Designing a nanobody against a terminase

The nanobody covers a patch of helices, strands and loops on a terminase from Pseudomonadota. The surface is chemically mixed, with aromatic rings and methionines lying among polar and charged side chains.

Target sequence: MRTMNYADWMKEGIRRFGPDQMDWRFVCPSCGHIANLQDWKDAGASSRQAAFSCVGRYLNDPVVSKNTFKNTGGPCDYAGGGLIGLNPVEIVMEGERNTRVFEFADA

Starting nanobody: QVQLVESGGALVQPGGSLRLSCAASGFTVSHYDMRWYRQAPGKEREWVAGMLVMIDLTSYEDSVKGRFTISRDDARNTVYLQMNSLKPEDTAVYYCNVDSDDDYWGQGTQVTVSS

Predicted complex (target, then binder):
Amino acid sequence: MRTMNYADWMKEGIRRFGPDQMDWRFVCPSCGHIANLQDWKDAGASSRQAAFSCVGRYLNDPVVSKNTFKNTGGPCDYAGGGLIGLNPVEIVMEGERNTRVFEFADA
Amino acid sequence: QVQLVESGGALVQPGGSLRLSCAASGFTVSHYDMRWYRQAPGKEREWVAGMLVMIDLTSYEDSVKGRFTISRDDARNTVYLQMNSLKPEDTAVYYCNVDSDDDYWGQGTQVTVSS
């Protein structure tokens, strides 16, 4: 697990994907699925759920559970707040709770 | 072309309220972190409030917590700063800012709080 302050995390996201955060791509630590923020929004997830739980949780497709913890390329039903917390990046903000998120995908 | 236009600044008495607006064009406000800053005469520009896309978070400088609220209207592509219980130390030019490659700023709107 690695820790980043929010400002550095923002600079890295902008460097990889540009300033429009809907284009930012993340890797599910459970199944390896790559999704951008728009994909979570299209699936009906909230901004709080994006890059926290796999996009598969918000798809109405029962086969996603077959991919969970299987590194198949997903998507899967991994939940970031579950008993097995795999989220590898901790974001630190002054005066706010830390949160743990998915790693950025390659640009 | 990116533009930010602040409005709503006025002279108000202590304890009063104002709502500032930041009308944006050239980008979609819900895709970017949006911030309010202020600058009092003879002081450095200071951060006041932020609205973050990731983490779905609003955050505030300690002296304004509980009094100021940042919000947005996606249909109007506009960010707001609701300021309640205003104090003389809130007197400043208020600026909105979008967090992008070039850190774009508006022209500012003057808020004056005095008896």

Residues are numbered sequentially along each chain, without an antibody scheme. At the start, the binder's CDR1 loop lies against target Pro19 to Met22 and reaches Tyr6 and Met10. CDR2 spreads over a region that includes target Trp9, Phe26, Ser47 and Met93, while CDR3 meets target Pro19.

Nothing here is measured in a lab: the structures and the effect of every edit are computed predictions. Each step makes an edit to the best design so far, called the parent sequence, and is judged against it.

The first step edits binder Ser30 to His, at a CDR1 position where the serine only grazes target Met22. The edit is predicted to be severely damaging, and the nanobody can no longer be placed on the target with confidence. So faint an original contact does not explain the loss, though an imidazole ring may need more room than this spot offers.

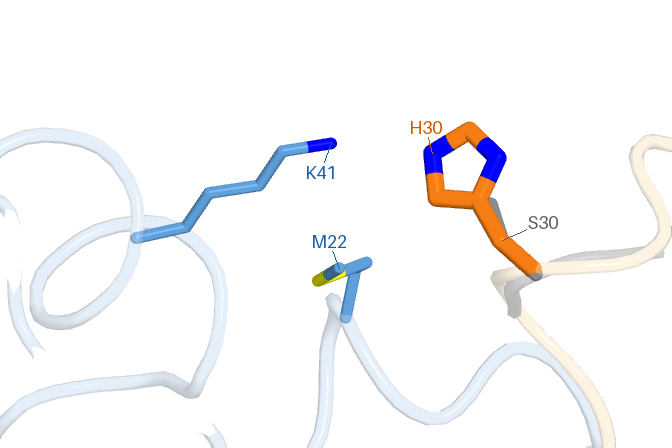
Binder Ser30 to His near target Met22 and Lys41, with the old side chain in gray, the new one in orange and target residues in blue. Dashes in these pictures mark polar contacts in a single prediction; the text counts only contacts that most of the models share.

In CDR2, binder Leu57 rests against target Met93 and Glu96. Editing Leu57 to Val is predicted to be tolerated, with no real change, so the parent sequence stays. The shorter valine keeps the contact with Glu96 but falls short of Met93, which suggests that reaching the methionine from here matters little.

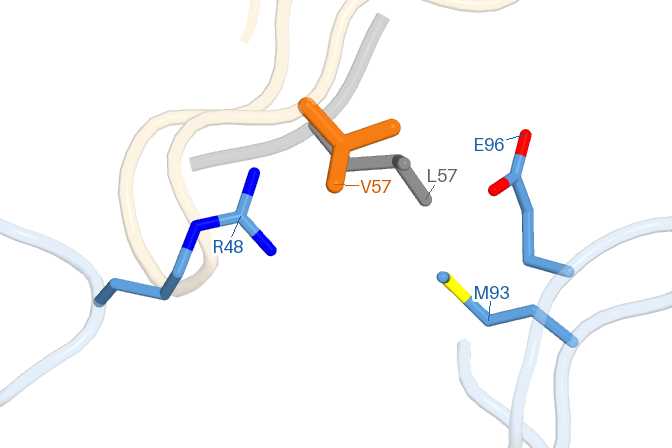
Binder Leu57 to Val, shown with target Arg48, Met93 and Glu96.

The next edit, binder Val53 to Asn, replaces a CDR2 side chain that lies against target Gln21. It is expected to reduce affinity sharply, and no reliable binding arrangement emerges. Valine is nonpolar and branched close to the backbone, so a polar amide may fit less snugly or let the loop change shape.

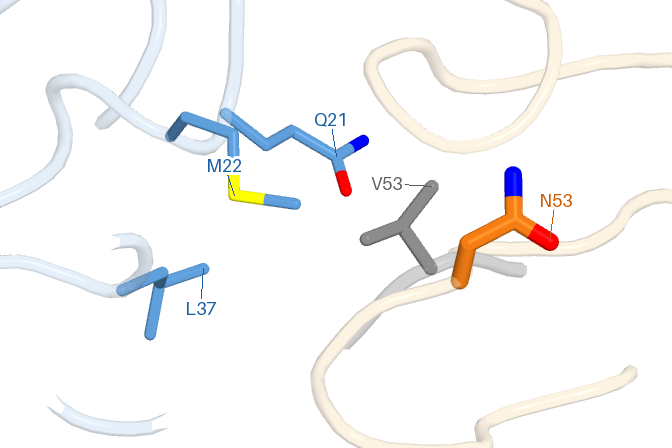
Binder Val53 to Asn beside target Gln21, Met22 and Leu37.

Binder Asp33, in CDR1, forms hydrogen bonds to target Tyr6 and Gln21 and touches Met10. Asp33 to Tyr is predicted to be highly damaging, leaving the position of the nanobody uncertain. A small carboxylate can accept hydrogen bonds from both a phenol and an amide, whereas tyrosine probably carries its hydroxyl too far out to do the same job.

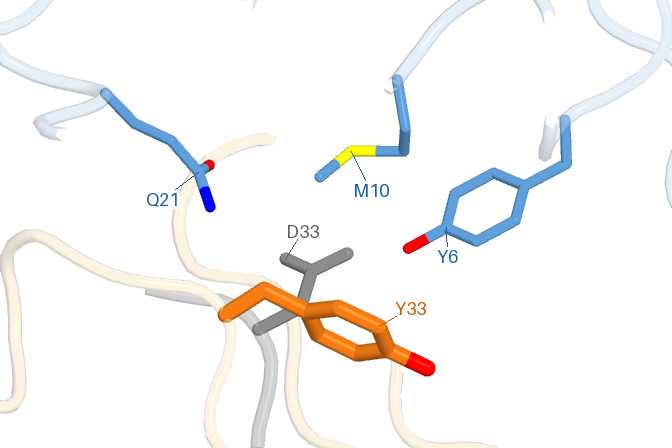
Binder Asp33 to Tyr among target Tyr6, Met10 and Gln21.

Binder Asp33 to Leu puts an aliphatic side chain of similar shape at the same site by target Tyr6, Met10 and Gln21. Affinity is expected to be greatly reduced, and there is no dependable model of the complex. The leucine side chain cannot form hydrogen bonds, so the likely lesson is that shape alone does not stand in for aspartate's polar contacts.

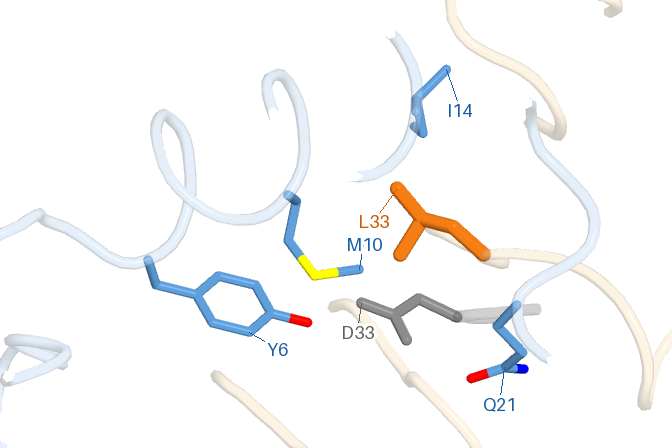
Binder Asp33 to Leu, with target Tyr6, Met10, Ile14 and Gln21.

One residue earlier, binder Tyr32 lies on target Pro19 and Asp20. The edit Tyr32 to Glu is predicted to be very damaging, with no convincing placement of the binder. Aromatic rings stack well on proline, and glutamate presumably gives up that packing while bringing a negative charge close to Asp20.

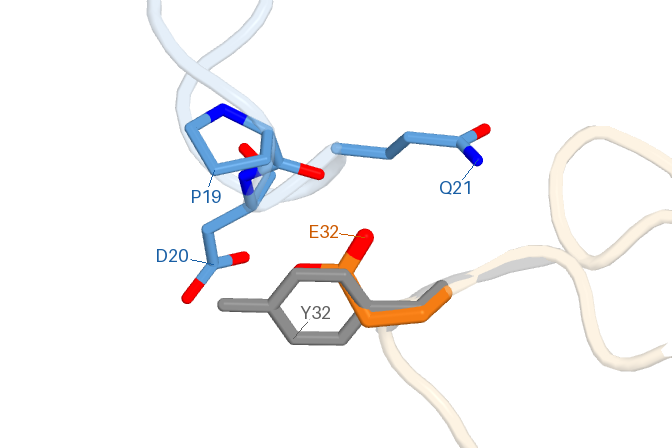
Binder Tyr32 to Glu, laid onto the parent's pose beside target Pro19, Asp20 and Gln21.

Binder Ser30 to Arg returns to the serine that brushes target Met22. This step is expected to reduce affinity steeply, and the complex becomes too uncertain to read contacts from. Arginine and histidine are both much larger than serine, so a need for a small residue would fit both results, although the contacts do not establish it.

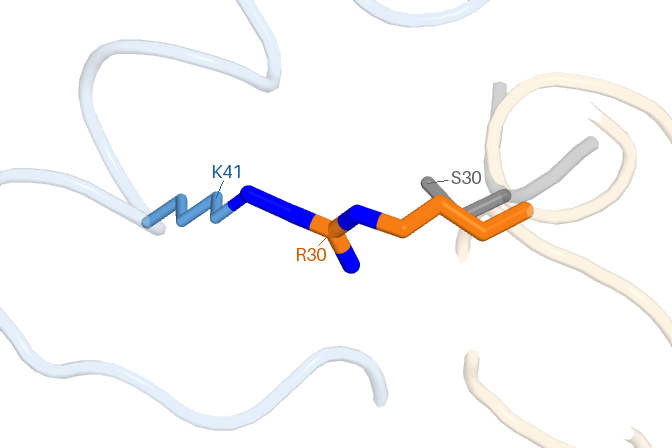
Binder Ser30 to Arg, drawn with target Lys41.

With binder Tyr32 to Asn, a short neutral amide replaces the ring that covers target Pro19 and Asp20. The edit is predicted to be strongly damaging, and the nanobody has no well-defined seat on the target. Because asparagine is uncharged, repulsion cannot be the whole story at this position, and loss of the ring is the more likely common cause.

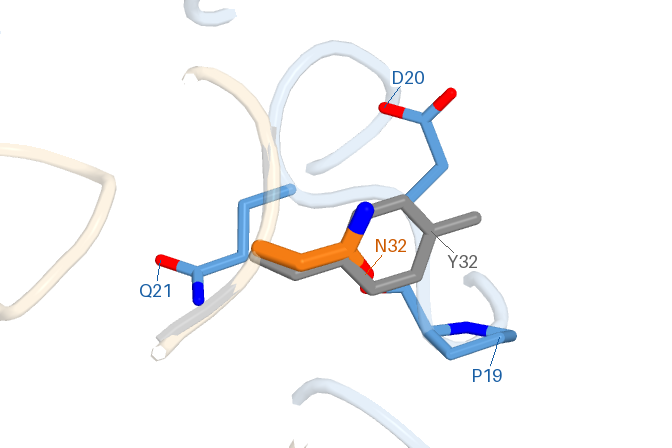
Binder Tyr32 to Asn, superimposed on the parent's pose with target Pro19, Asp20 and Gln21.

Another step edits binder Asp33 to Ile, exchanging the hydrogen-bond partner of target Tyr6 and Gln21 for a branched hydrocarbon. A large reduction in affinity is expected, and no trustworthy complex results. Isoleucine might suit the neighbouring target Met10, but that apparently cannot make up for the missing hydrogen bonds.

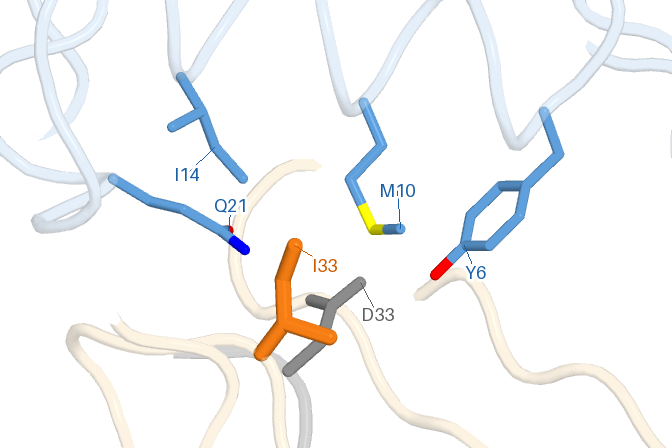
Binder Asp33 to Ile amid target Tyr6, Met10, Ile14 and Gln21.

Binder Leu57 to Trp enlarges the side chain that meets target Met93 and Glu96. It is predicted to be tolerated, about level with the parent sequence, and is not carried forward. The indole keeps both contacts. Elsewhere, binder Ile55 gains a backbone-to-backbone hydrogen bond with target Ser47, while binder Asp33 loses touch with target Met10 and binder Ser100 with target Pro19. Room for so large a ring suggests a fairly open position.

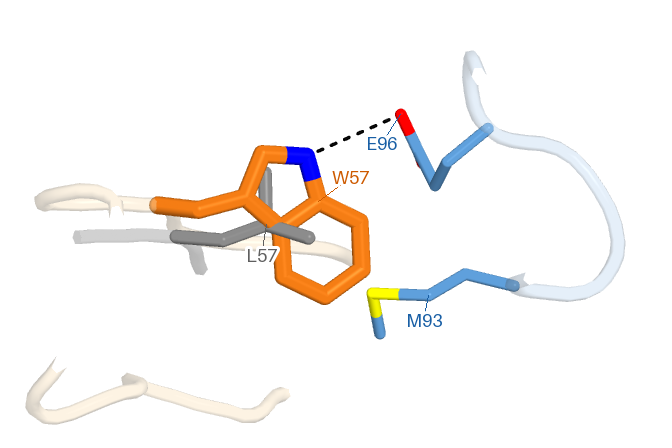
Binder Leu57 to Trp next to target Met93 and Glu96.

A smaller ring takes the leucine's place by target Met93 and Glu96 in binder Leu57 to Phe. Predicted affinity is essentially unchanged, and the parent sequence is retained. Phenylalanine touches only Glu96. The backbones of binder Val53 and Ile55 gain hydrogen bonds to target Ser47, and binder Ser100 leaves target Pro19. Hydrophobic side chains of quite different sizes seem interchangeable here.

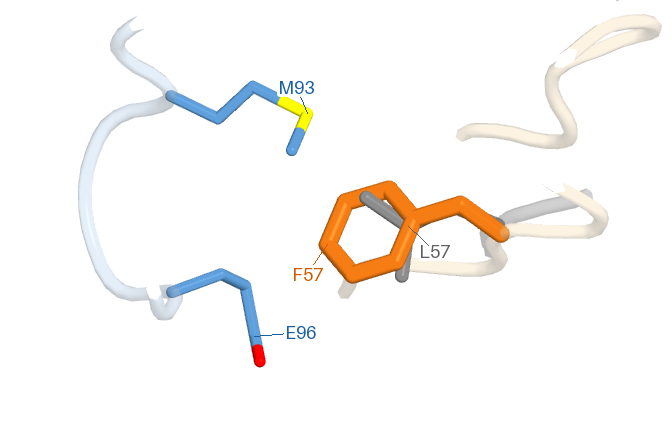
Binder Leu57 to Phe alongside target Met93 and Glu96.

Binder Tyr32 to Asp sets a short acid where the ring meets target Pro19 and Asp20. The edit is predicted to be severely damaging, and the binding mode is left unresolved. Like glutamate and asparagine, aspartate lacks a broad face to lay on the proline, which probably accounts for their shared result.

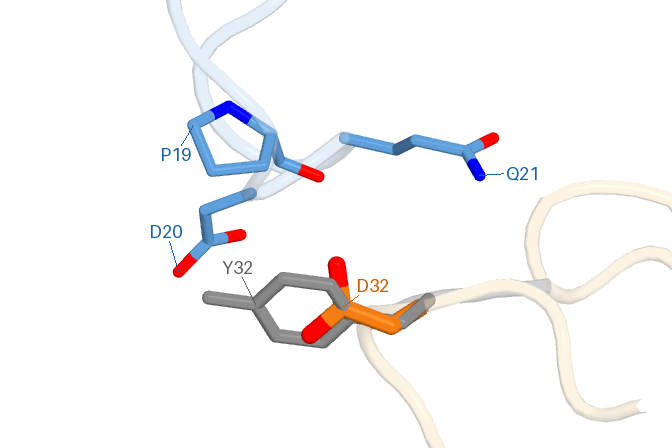
Binder Tyr32 to Asp, overlaid on the parent's pose near target Pro19, Asp20 and Gln21.

In CDR3, binder Asp101 sits against target Pro19. Editing Asp101 to Thr is expected to enhance affinity, and this variant becomes the parent sequence. The threonine makes only glancing contact with target Ile14 and Pro19. Binder Met54 gains packing with target Trp24, while contacts lapse between binder Asp33 and target Met10, binder Ile55 and target Thr99, and binder Ser100 and target Pro19. These shifts do not clearly explain the gain, but removing a charge from beside nonpolar residues may help.

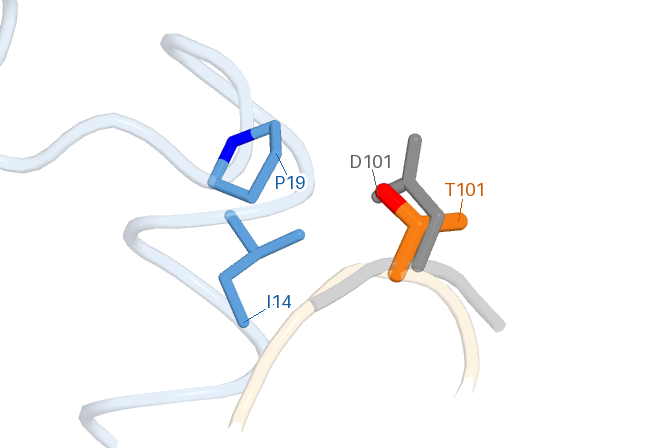
Binder Asp101 to Thr, with target Ile14 and Pro19.

Binder His31, in CDR1, forms a hydrogen bond to target Asp20, lies against Asp20 and Met22, and pairs its backbone with that of Gln21. On the new parent sequence, His31 to Tyr is predicted to be highly damaging. The modelled nanobody shifts, and the tyrosine lands on target Lys41, Ala45, Ser46 and Ser47, with a hydrogen bond to the Ala45 backbone. Binder Ser30, Met54 and Asp56 find new backbone hydrogen bonds, but binder Tyr32 leaves target Pro19, and target Gln21 loses its packing with binder Val53 and its hydrogen bond with the Met54 backbone. Histidine probably holds CDR1 in a position that the new contacts cannot match.

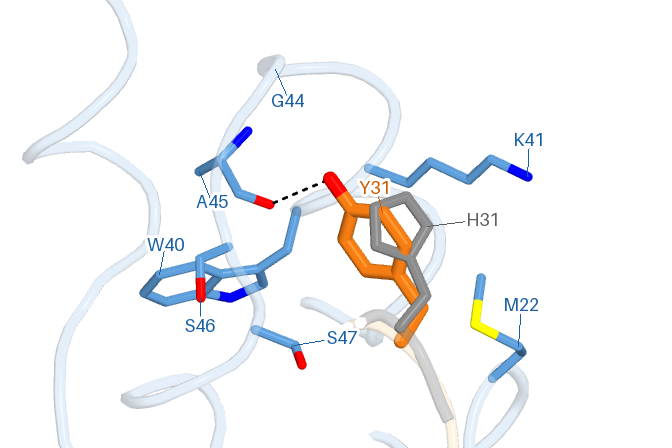
Binder His31 to Tyr, with the old binder laid onto the new pose near target Met22, Lys41, Ala45, Ser46 and Ser47.

In the parent sequence, binder Ile55 of CDR2 touches target Tyr6, Trp9 and Met93. Ile55 to Leu is predicted to be tolerated, with no clear difference, so isoleucine stays. Leucine keeps Tyr6 and Met93 and trades Trp9 for target Thr99. The two isomers plausibly bury a similar amount of nonpolar surface.

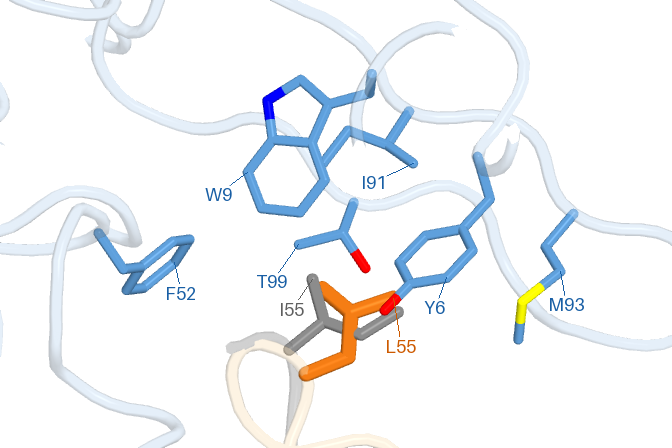
Binder Ile55 to Leu among target Tyr6, Trp9, Phe52, Ile91, Met93 and Thr99.

Its neighbour, binder Met54, reaches among target Trp9, Gln21, Trp24, Phe26, Leu37 and Ala51, with a hydrogen bond from its backbone to Gln21. The edit Met54 to Thr is predicted to be advantageous and joins Thr101 in the parent sequence. Threonine packs only against Trp9 and Phe26, but it keeps the backbone hydrogen bond and adds one from its side chain to Gln21. A compact residue with both a methyl and a hydroxyl may suit this partly polar site better than a long, flexible one.

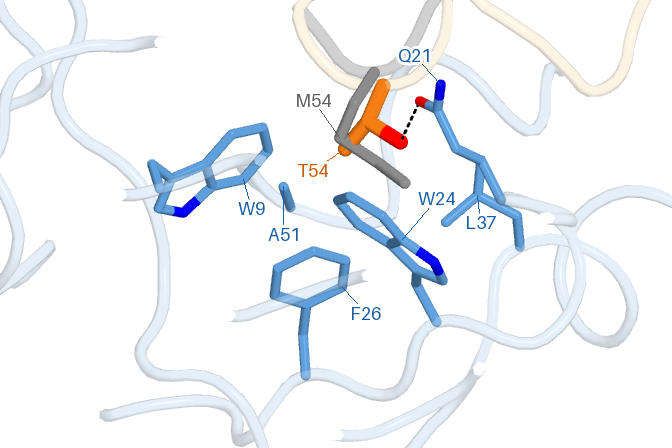
Binder Met54 to Thr, surrounded by target Trp9, Gln21, Trp24, Phe26, Leu37 and Ala51.

Binder Asp33 to Ile now comes up on the parent sequence carrying both threonines, where the aspartate bonds to target Tyr6 and Gln21 and again touches Met10. It is expected to reduce affinity drastically, with no credible placement of the nanobody. The edits in CDR2 and CDR3 do not appear to relieve the dependence on these hydrogen bonds.

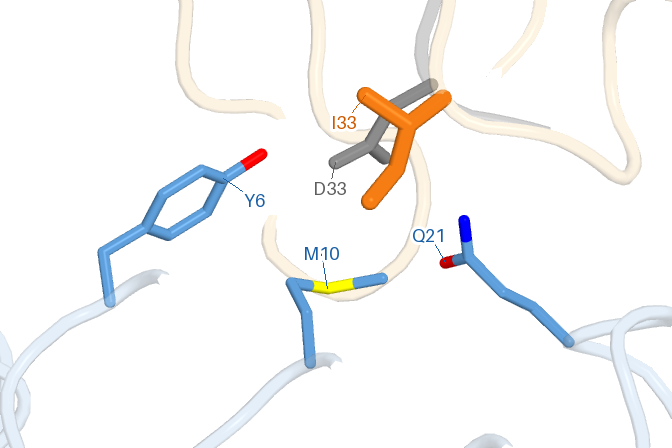
Binder Asp33 to Ile, drawn with target Tyr6, Met10 and Gln21.

Binder Leu52 to Ile moves the branch point of a CDR2 side chain that, in this parent sequence, touches only target Tyr6. The edit is expected to enhance affinity and is carried forward. Isoleucine meets both Tyr6 and Met93 of the target. Binder Arg35 now packs against target Tyr6 and forms a hydrogen bond to it, and the backbone of binder Asp33 bonds to target Gln21. Binder Thr54, meanwhile, gives up target Trp9 and its hydrogen bonds to Gln21. The benefit may come from a closer fit around Tyr6, and it suggests that the threonine's bonds to Gln21 are dispensable.

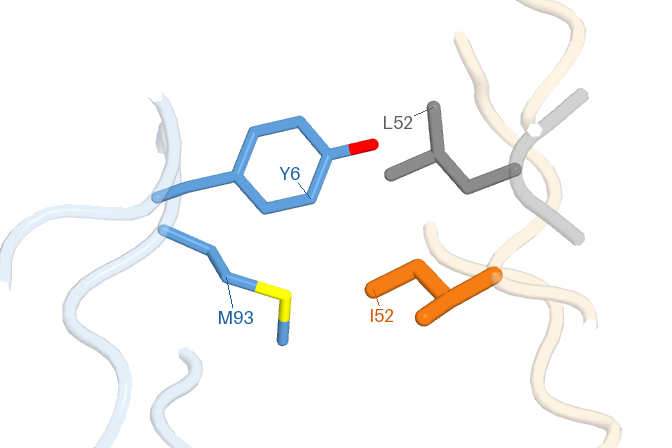
Binder Leu52 to Ile beside target Tyr6 and Met93.

After that rearrangement, binder Ile55 lies against target Ala51, Phe52 and Thr99. Ile55 to Tyr is predicted to be very damaging, and no reliable complex is obtained, so the parent sequence stands. Given that leucine is tolerated in an earlier parent, the site probably accepts a medium aliphatic side chain but not a long ring with a polar tip.

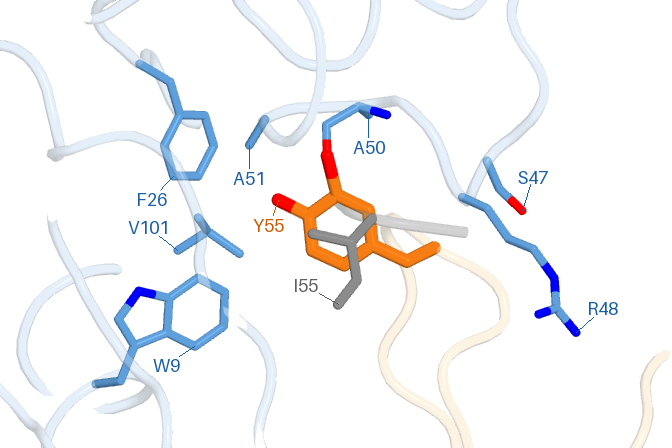
Binder Ile55 to Tyr, with target Trp9, Phe26, Ser47, Arg48, Ala50, Ala51 and Val101.

The best design overall combines Leu52 to Ile, Met54 to Thr and Asp101 to Thr. Together these edits are expected to enhance affinity greatly over the starting nanobody, and the interface is predicted with confidence.

Final nanobody: QVQLVESGGALVQPGGSLRLSCAASGFTVSHYDMRWYRQAPGKEREWVAGMIVTIDLTSYEDSVKGRFTISRDDARNTVYLQMNSLKPEDTAVYYCNVDSTDDYWGQGTQVTVSS

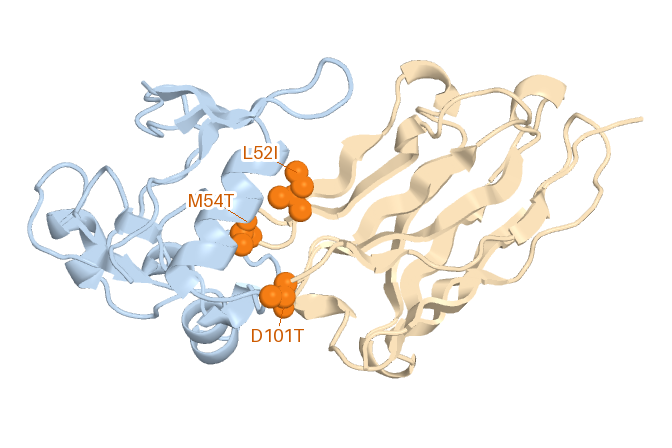
The whole final complex, with the target in pale blue, the binder in pale orange and the side chains that differ from the start as orange spheres.

Against this target, the predictions favor a binder that keeps its CDR1 chemistry intact. Binder His31 supplies a hydrogen bond to target Asp20 and backbone pairing with Gln21, binder Tyr32 lays an aromatic ring on target Pro19, and binder Asp33 offers a small hydrogen-bond acceptor to target Tyr6 and Gln21. Binder Arg35 also engages target Tyr6, and framework Trp47 meets target Glu94, although no edit tests either.

In CDR2, the predictions favor compact, branched side chains: binder Ile52 against target Tyr6 and Met93, Val53 against target Gln21, Thr54 against target Phe26 with its backbone bonded to Ala50 and Ala51, and a medium aliphatic residue at position 55 by target Ala51, Phe52 and Thr99. The untested binder Asp56 adds a hydrogen bond to target Ser47. Binder position 57 accepts hydrophobic residues from valine to tryptophan without gain, and in CDR3 threonine is preferred to aspartate at position 101. The binder changes to avoid, as far as these predictions go, are large residues at 30, tyrosine at 31 or 55, acids or asparagine in place of the ring at 32, hydrophobic or aromatic residues at 33, and asparagine at 53.